# Tuning a minibinder against LYR motif-containing protein 2

The target was vertebrate LYR motif-containing protein 2.

Target sequence: MAANGRTLTAAALTLRQFLHRQKVLTLYRKILRAIYQMPNEADQLYLKKWARQEFKQNKNATDPDTVRMMLTHGNLQLQELEKMLRLAK

Starting binder sequence: MSKPTKEEKKEILKKLLKTASPEDRPVIKEFEKRDPDGSDFSLYLVLMVVINMLKQYIKEKKNS

A model of the two together, with the target as the first chain:
């Protein structure tokens, strides 16, 4: 019963690392989209540089559960922001 | 050129905790607990700063 878990675990670790990097990339892309909506170009430049530096640091370092929590909360906050942007039009 | 220092990230985190909803506070505290140096948390921090700045812009537009 347990013998099959070891073989699948090695393949699962490789897949988990790939999915982790995709999740971090997805978060980075969402951050850039939000920054693009800034009306102040100096803020855009500053935030883009900060986001790029943090993306480089985060892509190799993280517990996948922490990244999932970041994506879940970040997506909820982005949904709220998008509603506010539509209502402010 | 200059990204926030560890102390500046702590201050941003304190501000986020003060403005966060009751549902968000436990998650923000969990990120702080898991990543006290801010390596993973920093990307989330950037997102939350951006979101808060845009929300502030929207409020100022509505009041103009």

Every structure and binding outcome described here was predicted computationally, not measured.

## 1. Ile51Tyr

Ile51, in the binder's third helix, rested against the target's Gln77 and Leu78. The Ile51Tyr variant was predicted to perform on par with the starting design, which remained the baseline.

The tyrosine leaned on target Leu81 instead, and binder Arg34 and Ile58 picked up contacts elsewhere. There seemed to be room for a ring, but no net reward for it.

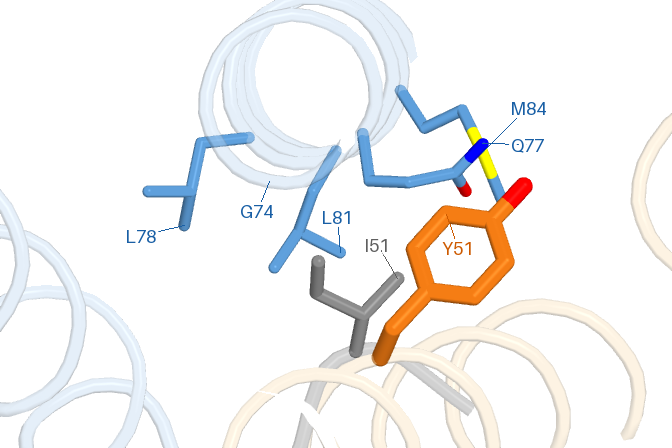
Ile51Tyr, with the old side chain in gray, the new one in orange, and target residues including Gln77, Leu78 and Leu81 in blue. The close-ups each come from a single predicted structure, whose polar contacts are dashed; the discussion ignores those that don't recur across predictions.

## 2. Lys55Thr

One turn along, binder Lys55 hydrogen-bonded to the target's Gln77, formed a salt bridge with its Glu80 and touched its Met84. Upon Lys55Thr, the modelled complex formed about as readily, and the baseline stood.

Threonine only grazed target Leu81 and Met84. The lysine's polar links apparently added little, as often happens where water competes for the same partners.

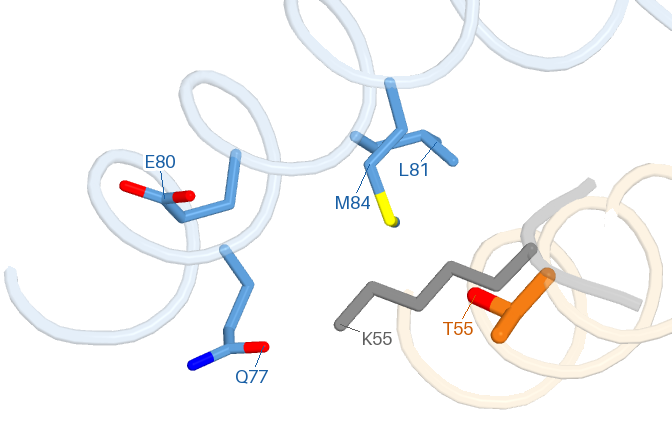
Lys55Thr beside target Gln77, Glu80, Leu81 and Met84.

## 3. Leu43Ala

Earlier in that helix, binder Leu43 nestled among the target's Leu27, Ile31, Glu54 and Phe55. With Leu43Ala, predicted affinity fell, so leucine stayed.

The variant could not be placed on the target with confidence, leaving its contacts uncertain. Alanine's methyl group was probably too small to fill this largely hydrophobic site.

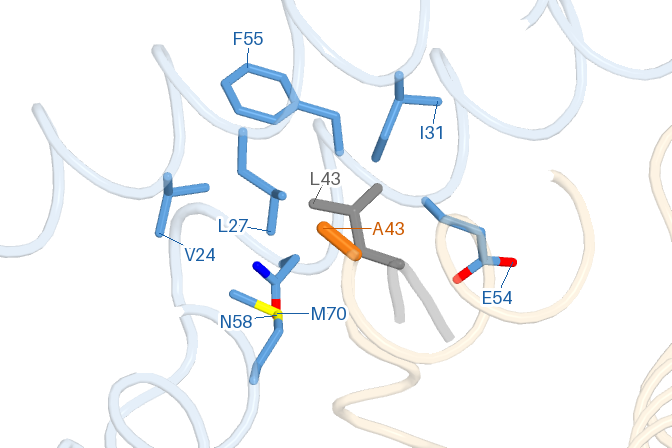
Leu43Ala with target residues including Leu27, Ile31, Glu54 and Phe55.

## 4. Lys3Val

Lys3, in the binder's N-terminal loop, lay against target Gln53 and hydrogen-bonded to target Gln57. The Lys3Val variant performed better than the baseline in the predictions and took its place.

Valine kept the Gln53 contact and added target Trp50, while binder Pro4 reached target Tyr46. Nonpolar contact with these aromatic rings plausibly outweighed losing both the hydrogen bond and a salt bridge between binder Arg34 and target Asp63.

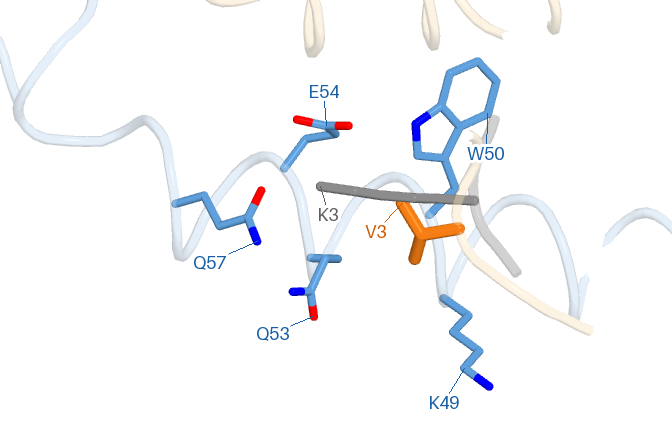
Lys3Val near target Trp50, Gln53 and Gln57.

## 5. Leu54Met

In the binder's third helix, Leu54 touched the target's Ala34, Gln37, Met38 and Leu81. Upon Leu54Met, the complex was expected to form about as readily, and the change was not kept.

Methionine traded target Ala34 for Leu85, while neighboring binder residues lost a little contact. Exchanging similarly sized hydrophobic side chains seemed merely to redistribute the packing.

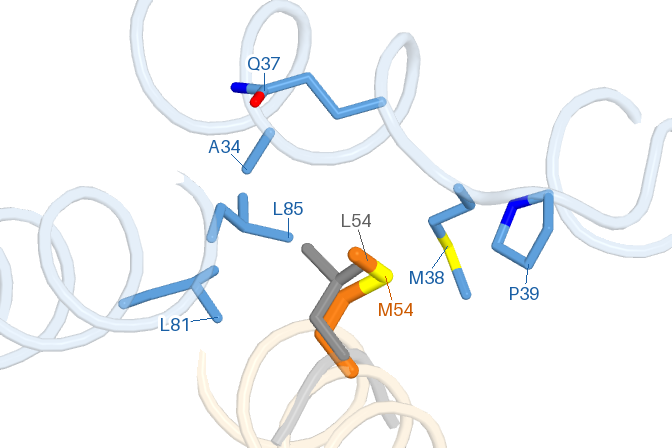
Leu54Met among target Ala34, Gln37, Met38, Leu81 and Leu85.

## 6. Asp40Ile

Asp40, near the start of the binder's third helix, only brushed the target's Ala61, Thr62 and Met70. With Asp40Ile, predicted affinity rose sharply. This variant, which also carried Lys3Val, became the baseline.

Isoleucine settled against target Val24, Thr62, Val67 and Met70, and binder Ser39 came to rest on target Asn58. A charged aspartate is costly to strip of water, so it probably could not exploit this mostly nonpolar patch, whereas isoleucine could bury itself there.

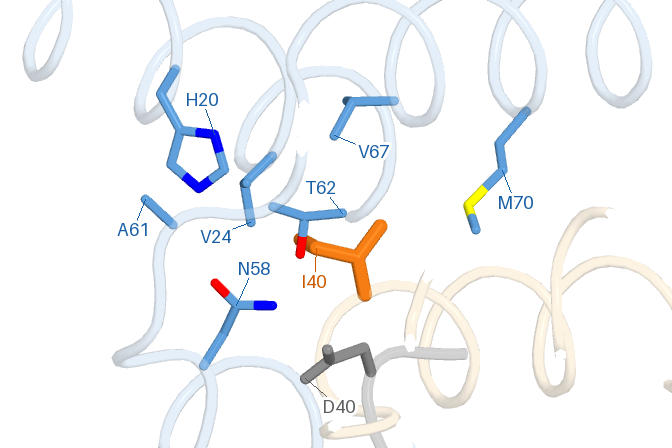
Asp40Ile with target residues including Val24, Thr62, Val67 and Met70.

## 7. Met48Leu

Midway along the third helix, binder Met48 lay against the target's His73 and Gln77. The Met48Leu variant was computed to perform on par with the baseline and was set aside.

Leucine found no lasting partner on the target, and binder Lys55 lost its hydrogen bond to target Gln77. Neither that bond nor the methionine's contacts appeared essential.

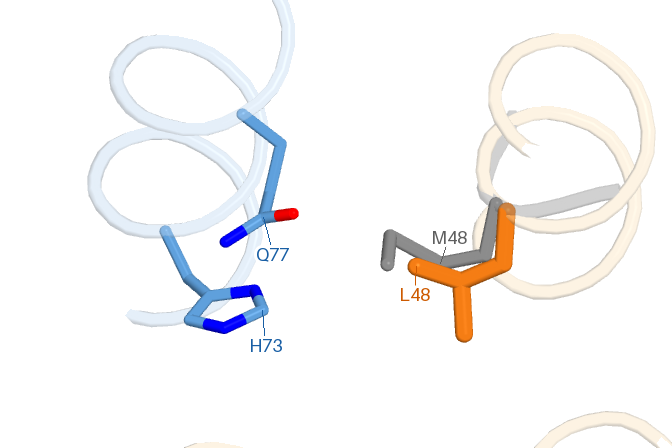
Met48Leu beside target His73 and Gln77.

## 8. Val50Leu

Val50, also in the binder's third helix, sat in a pocket lined by the target's Ala34, Ile35, Met38 and Leu47. Upon Val50Leu, the modelled complex formed less readily, so valine stayed.

Leucine reached the same pocket residues, but contacts elsewhere slipped, including that of binder Val46 with target Ile31. The extra bulk may have nudged the helix out of its preferred seat.

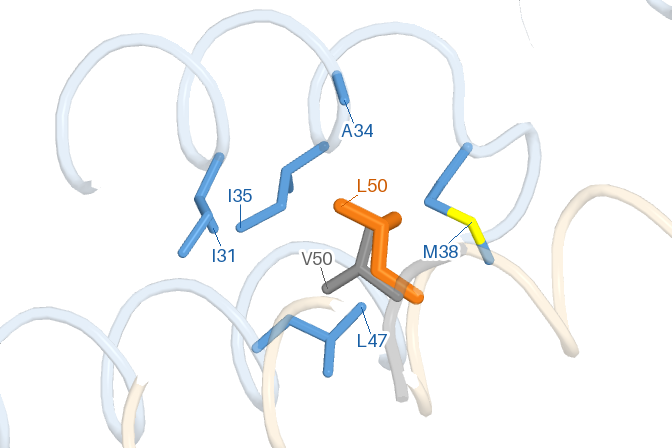
Val50Leu among target Ile31, Ala34, Ile35, Met38 and Leu47.

## 9. Val50Tyr

Val50Tyr replaced the same binder valine, in the same hydrophobic pocket, with an aromatic residue able to form hydrogen bonds. Predicted affinity fell, and the baseline held.

Tyrosine kept the valine's partners, reached target Leu78 and hydrogen-bonded to the backbone of target Ala34. However, binder Met48, Leu54 and Lys55 each lost interactions. As with leucine, a larger side chain probably fitted at its neighbors' expense.

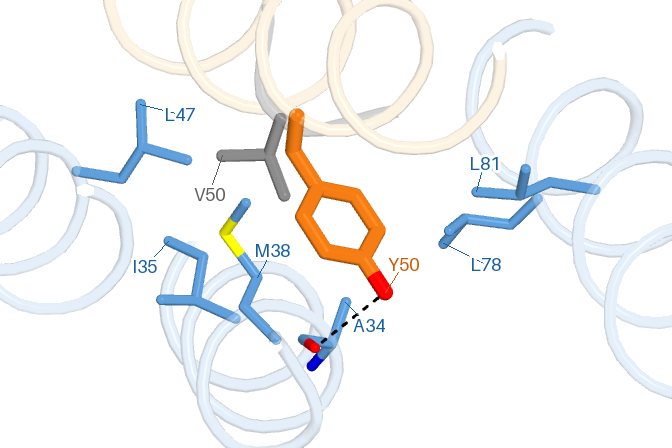
Val50Tyr among target Ala34, Ile35, Met38, Leu47 and Leu78.

## 10. Leu45Pro

Binder Leu45, within the third helix, leaned on the target's Trp50. The Leu45Pro variant was predicted to perform far worse than the baseline and was dropped.

Proline still touched that tryptophan, but binder Ser39 and Ile40 parted from target Asn58 and Val67, respectively. Proline lacks the backbone NH needed for helical hydrogen bonding, so it likely distorted or destabilized the main binding helix.

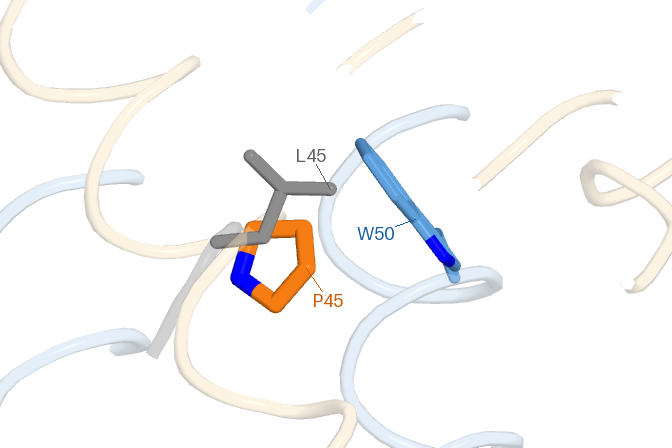
Leu45Pro next to target Trp50.

## 11. Ile28Leu

Ile28, in the binder's second helix, had no consistent contact with the target. Upon Ile28Leu, the complex was predicted to form less readily, and isoleucine was retained.

Leucine did not engage the target either, yet binder Lys9 lost touch with target Trp50, as did binder Ile51 with target Leu81. Direct contacts do not explain this result, though the new shape may have altered how the binder's own helices fitted together.

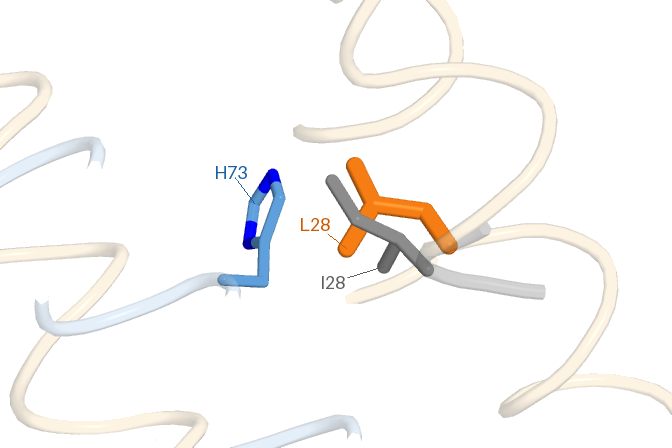
Ile28Leu shown with target His73.

## 12. Leu45Met

Leu45Met put a flexible side chain in place of the binder's third-helix leucine that touched target Trp50. Computed affinity stayed about where it was, and the baseline was unchanged.

Methionine made no persistent contact with the target, suggesting that this position's contact was dispensable. Methionine also suits helices well, which supports the idea that proline's problem lay in the backbone.

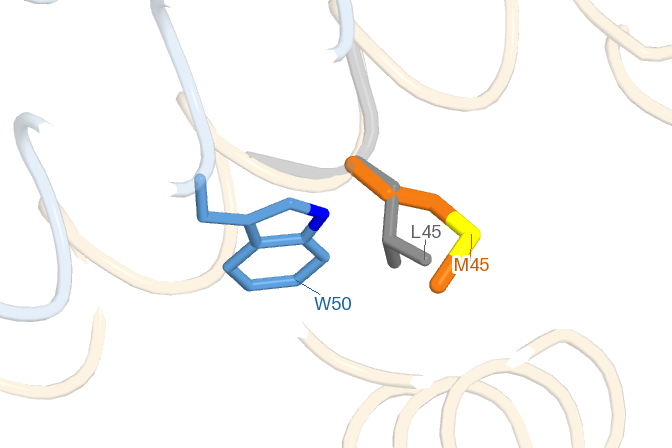
Leu45Met next to target Trp50.

## 13. Ser2Leu

Ser2, in the binder's N-terminal loop, made only glancing contact with target Tyr46. In the predictions, the Ser2Leu variant performed on par with the baseline, and it was not carried forward.

Leucine likewise just skimmed the tyrosine. Added hydrophobicity presumably offered little where the side chain had nowhere to bury itself.

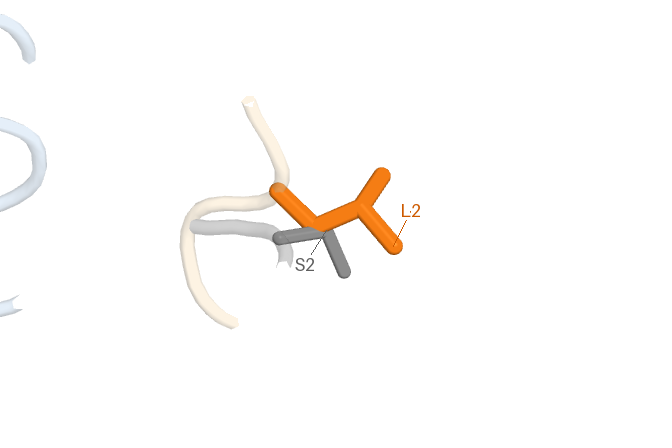
Ser2Leu, with no target residue near enough to be drawn.

## 14. Ile58Lys

Toward the end of the third helix, binder Ile58 covered the target's Met84 and Leu85. Upon Ile58Lys, the modelled complex formed less readily, so the change was discarded.

Lysine still lay along target Met84 and hydrogen-bonded to its backbone, but no longer engaged Leu85. A flexible, charged side chain was probably a poor substitute on this greasy surface, even with the new bond.

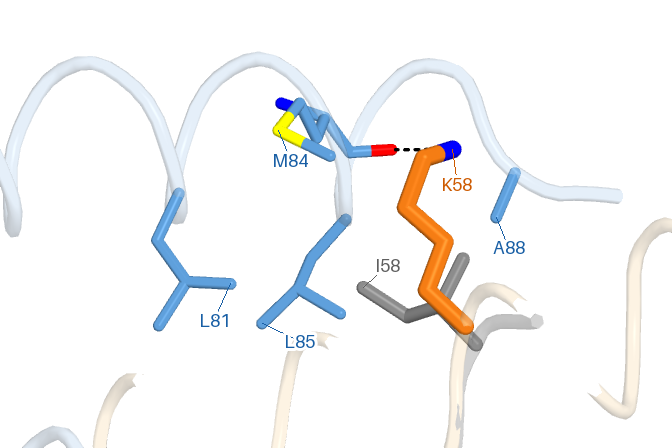
Ile58Lys near target Leu81, Met84, Leu85 and Ala88.

## 15. Met53Val

From the third helix, binder Met53 stretched across the target's Met38, Asp43 and Leu47. With Met53Val, predicted affinity dropped, and methionine stayed.

Valine reached only target Met38, and binder Val49, Val50 and Ile51 also lost contacts. The position seemed to need methionine's length, and valine's weaker preference for helices may have added to the cost.

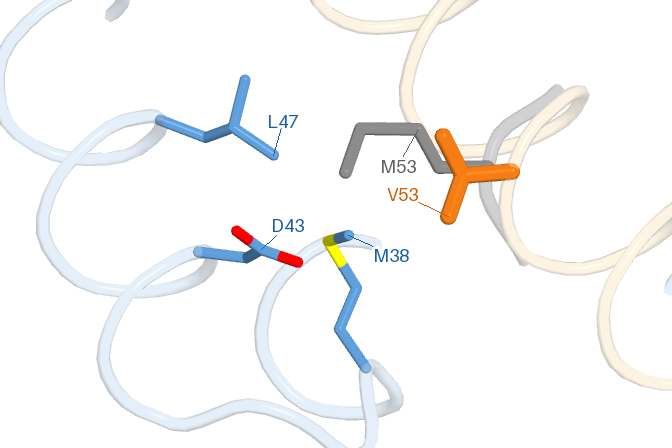
Met53Val beside target Met38, Asp43 and Leu47.

## 16. Phe31Val

Phe31, in the binder's second helix, pressed against the target's Met69, Met70 and His73. The Phe31Val variant was predicted to perform worse than the baseline and was not adopted.

Valine held on to the methionines but missed the histidine, and binder Phe41 lost contact with target Met70. New contacts from binder Asp24 and Glu30 evidently did not compensate. The broad ring likely covered this surface better than a small branched group could.

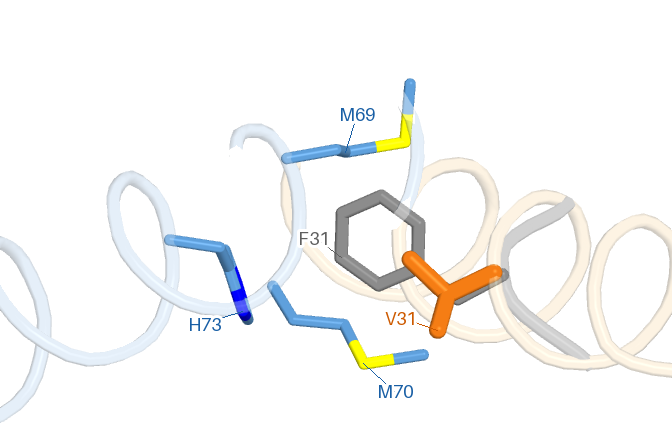
Phe31Val facing target Met69, Met70 and His73.

## 17. Tyr44Gln

Binder Tyr44, in the third helix, rested on target Met70 and hydrogen-bonded to target His73. Upon Tyr44Gln, the complex was computed to form less readily, leaving the baseline in place.

Glutamine still touched target Met70 but bonded to Gln77 instead, while binder Asp24 lost its hydrogen bonds to target His73 and Gln77. Binder Ser42 gained others elsewhere. The rigid tyrosine may have both covered nonpolar surface and organized the surrounding polar network.

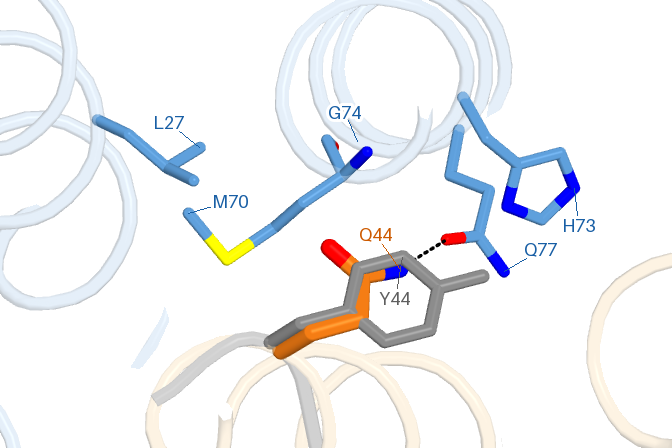
Tyr44Gln with target residues including Met70, His73 and Gln77.

## The final design

The best design was variant 6, combining Lys3Val and Asp40Ile. It was predicted to bind far better than the starting design, and its interface was modelled with confidence.

Final binder sequence: MSVPTKEEKKEILKKLLKTASPEDRPVIKEFEKRDPDGSIFSLYLVLMVVINMLKQYIKEKKNS

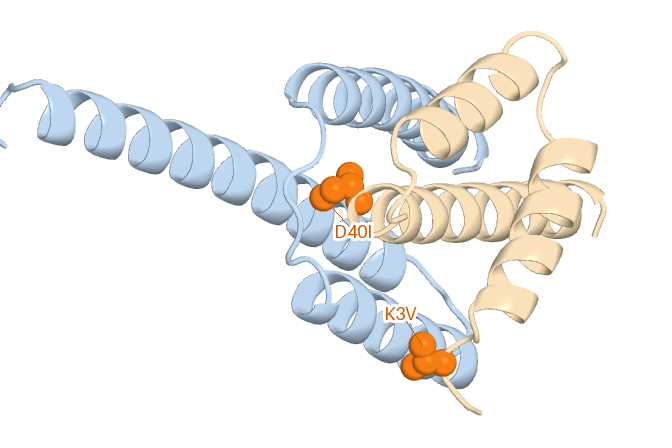
The final complex, with the target in pale blue, the binder in pale orange, and the side chains from Lys3Val and Asp40Ile as orange spheres.

## What this target wants from a binder

The predictions favored an intact third helix presenting well-fitted hydrophobic side chains. The largest gain came from isoleucine in place of aspartate at binder position 40, facing target Val24, Val67 and Met70. Further along the binder, they favored leucine's bulk at 43, a compact valine at 50, methionine's reach at 53 and a nonpolar isoleucine at 58.

Around that core, the models preferred the binder's aromatic Phe31 and Tyr44 against target Met70 and His73, and valine at binder position 3 against target Trp50. Binder positions 2, 48, 51, 54 and 55 each tolerated the change tried without benefiting, as did position 45 with methionine.

The predictions argued against proline within the binding helix, larger residues at binder position 50, smaller ones at 31, 43, 44 or 53, and lysine at 58. Even the conservative Ile28Leu change, with no steady hold on the target, carried a cost. New hydrogen bonds at binder positions 44, 50 and 58 did not rescue those variants, and both gains in predicted binding came from replacing a charged residue with a nonpolar one that could reach hydrophobic target surface.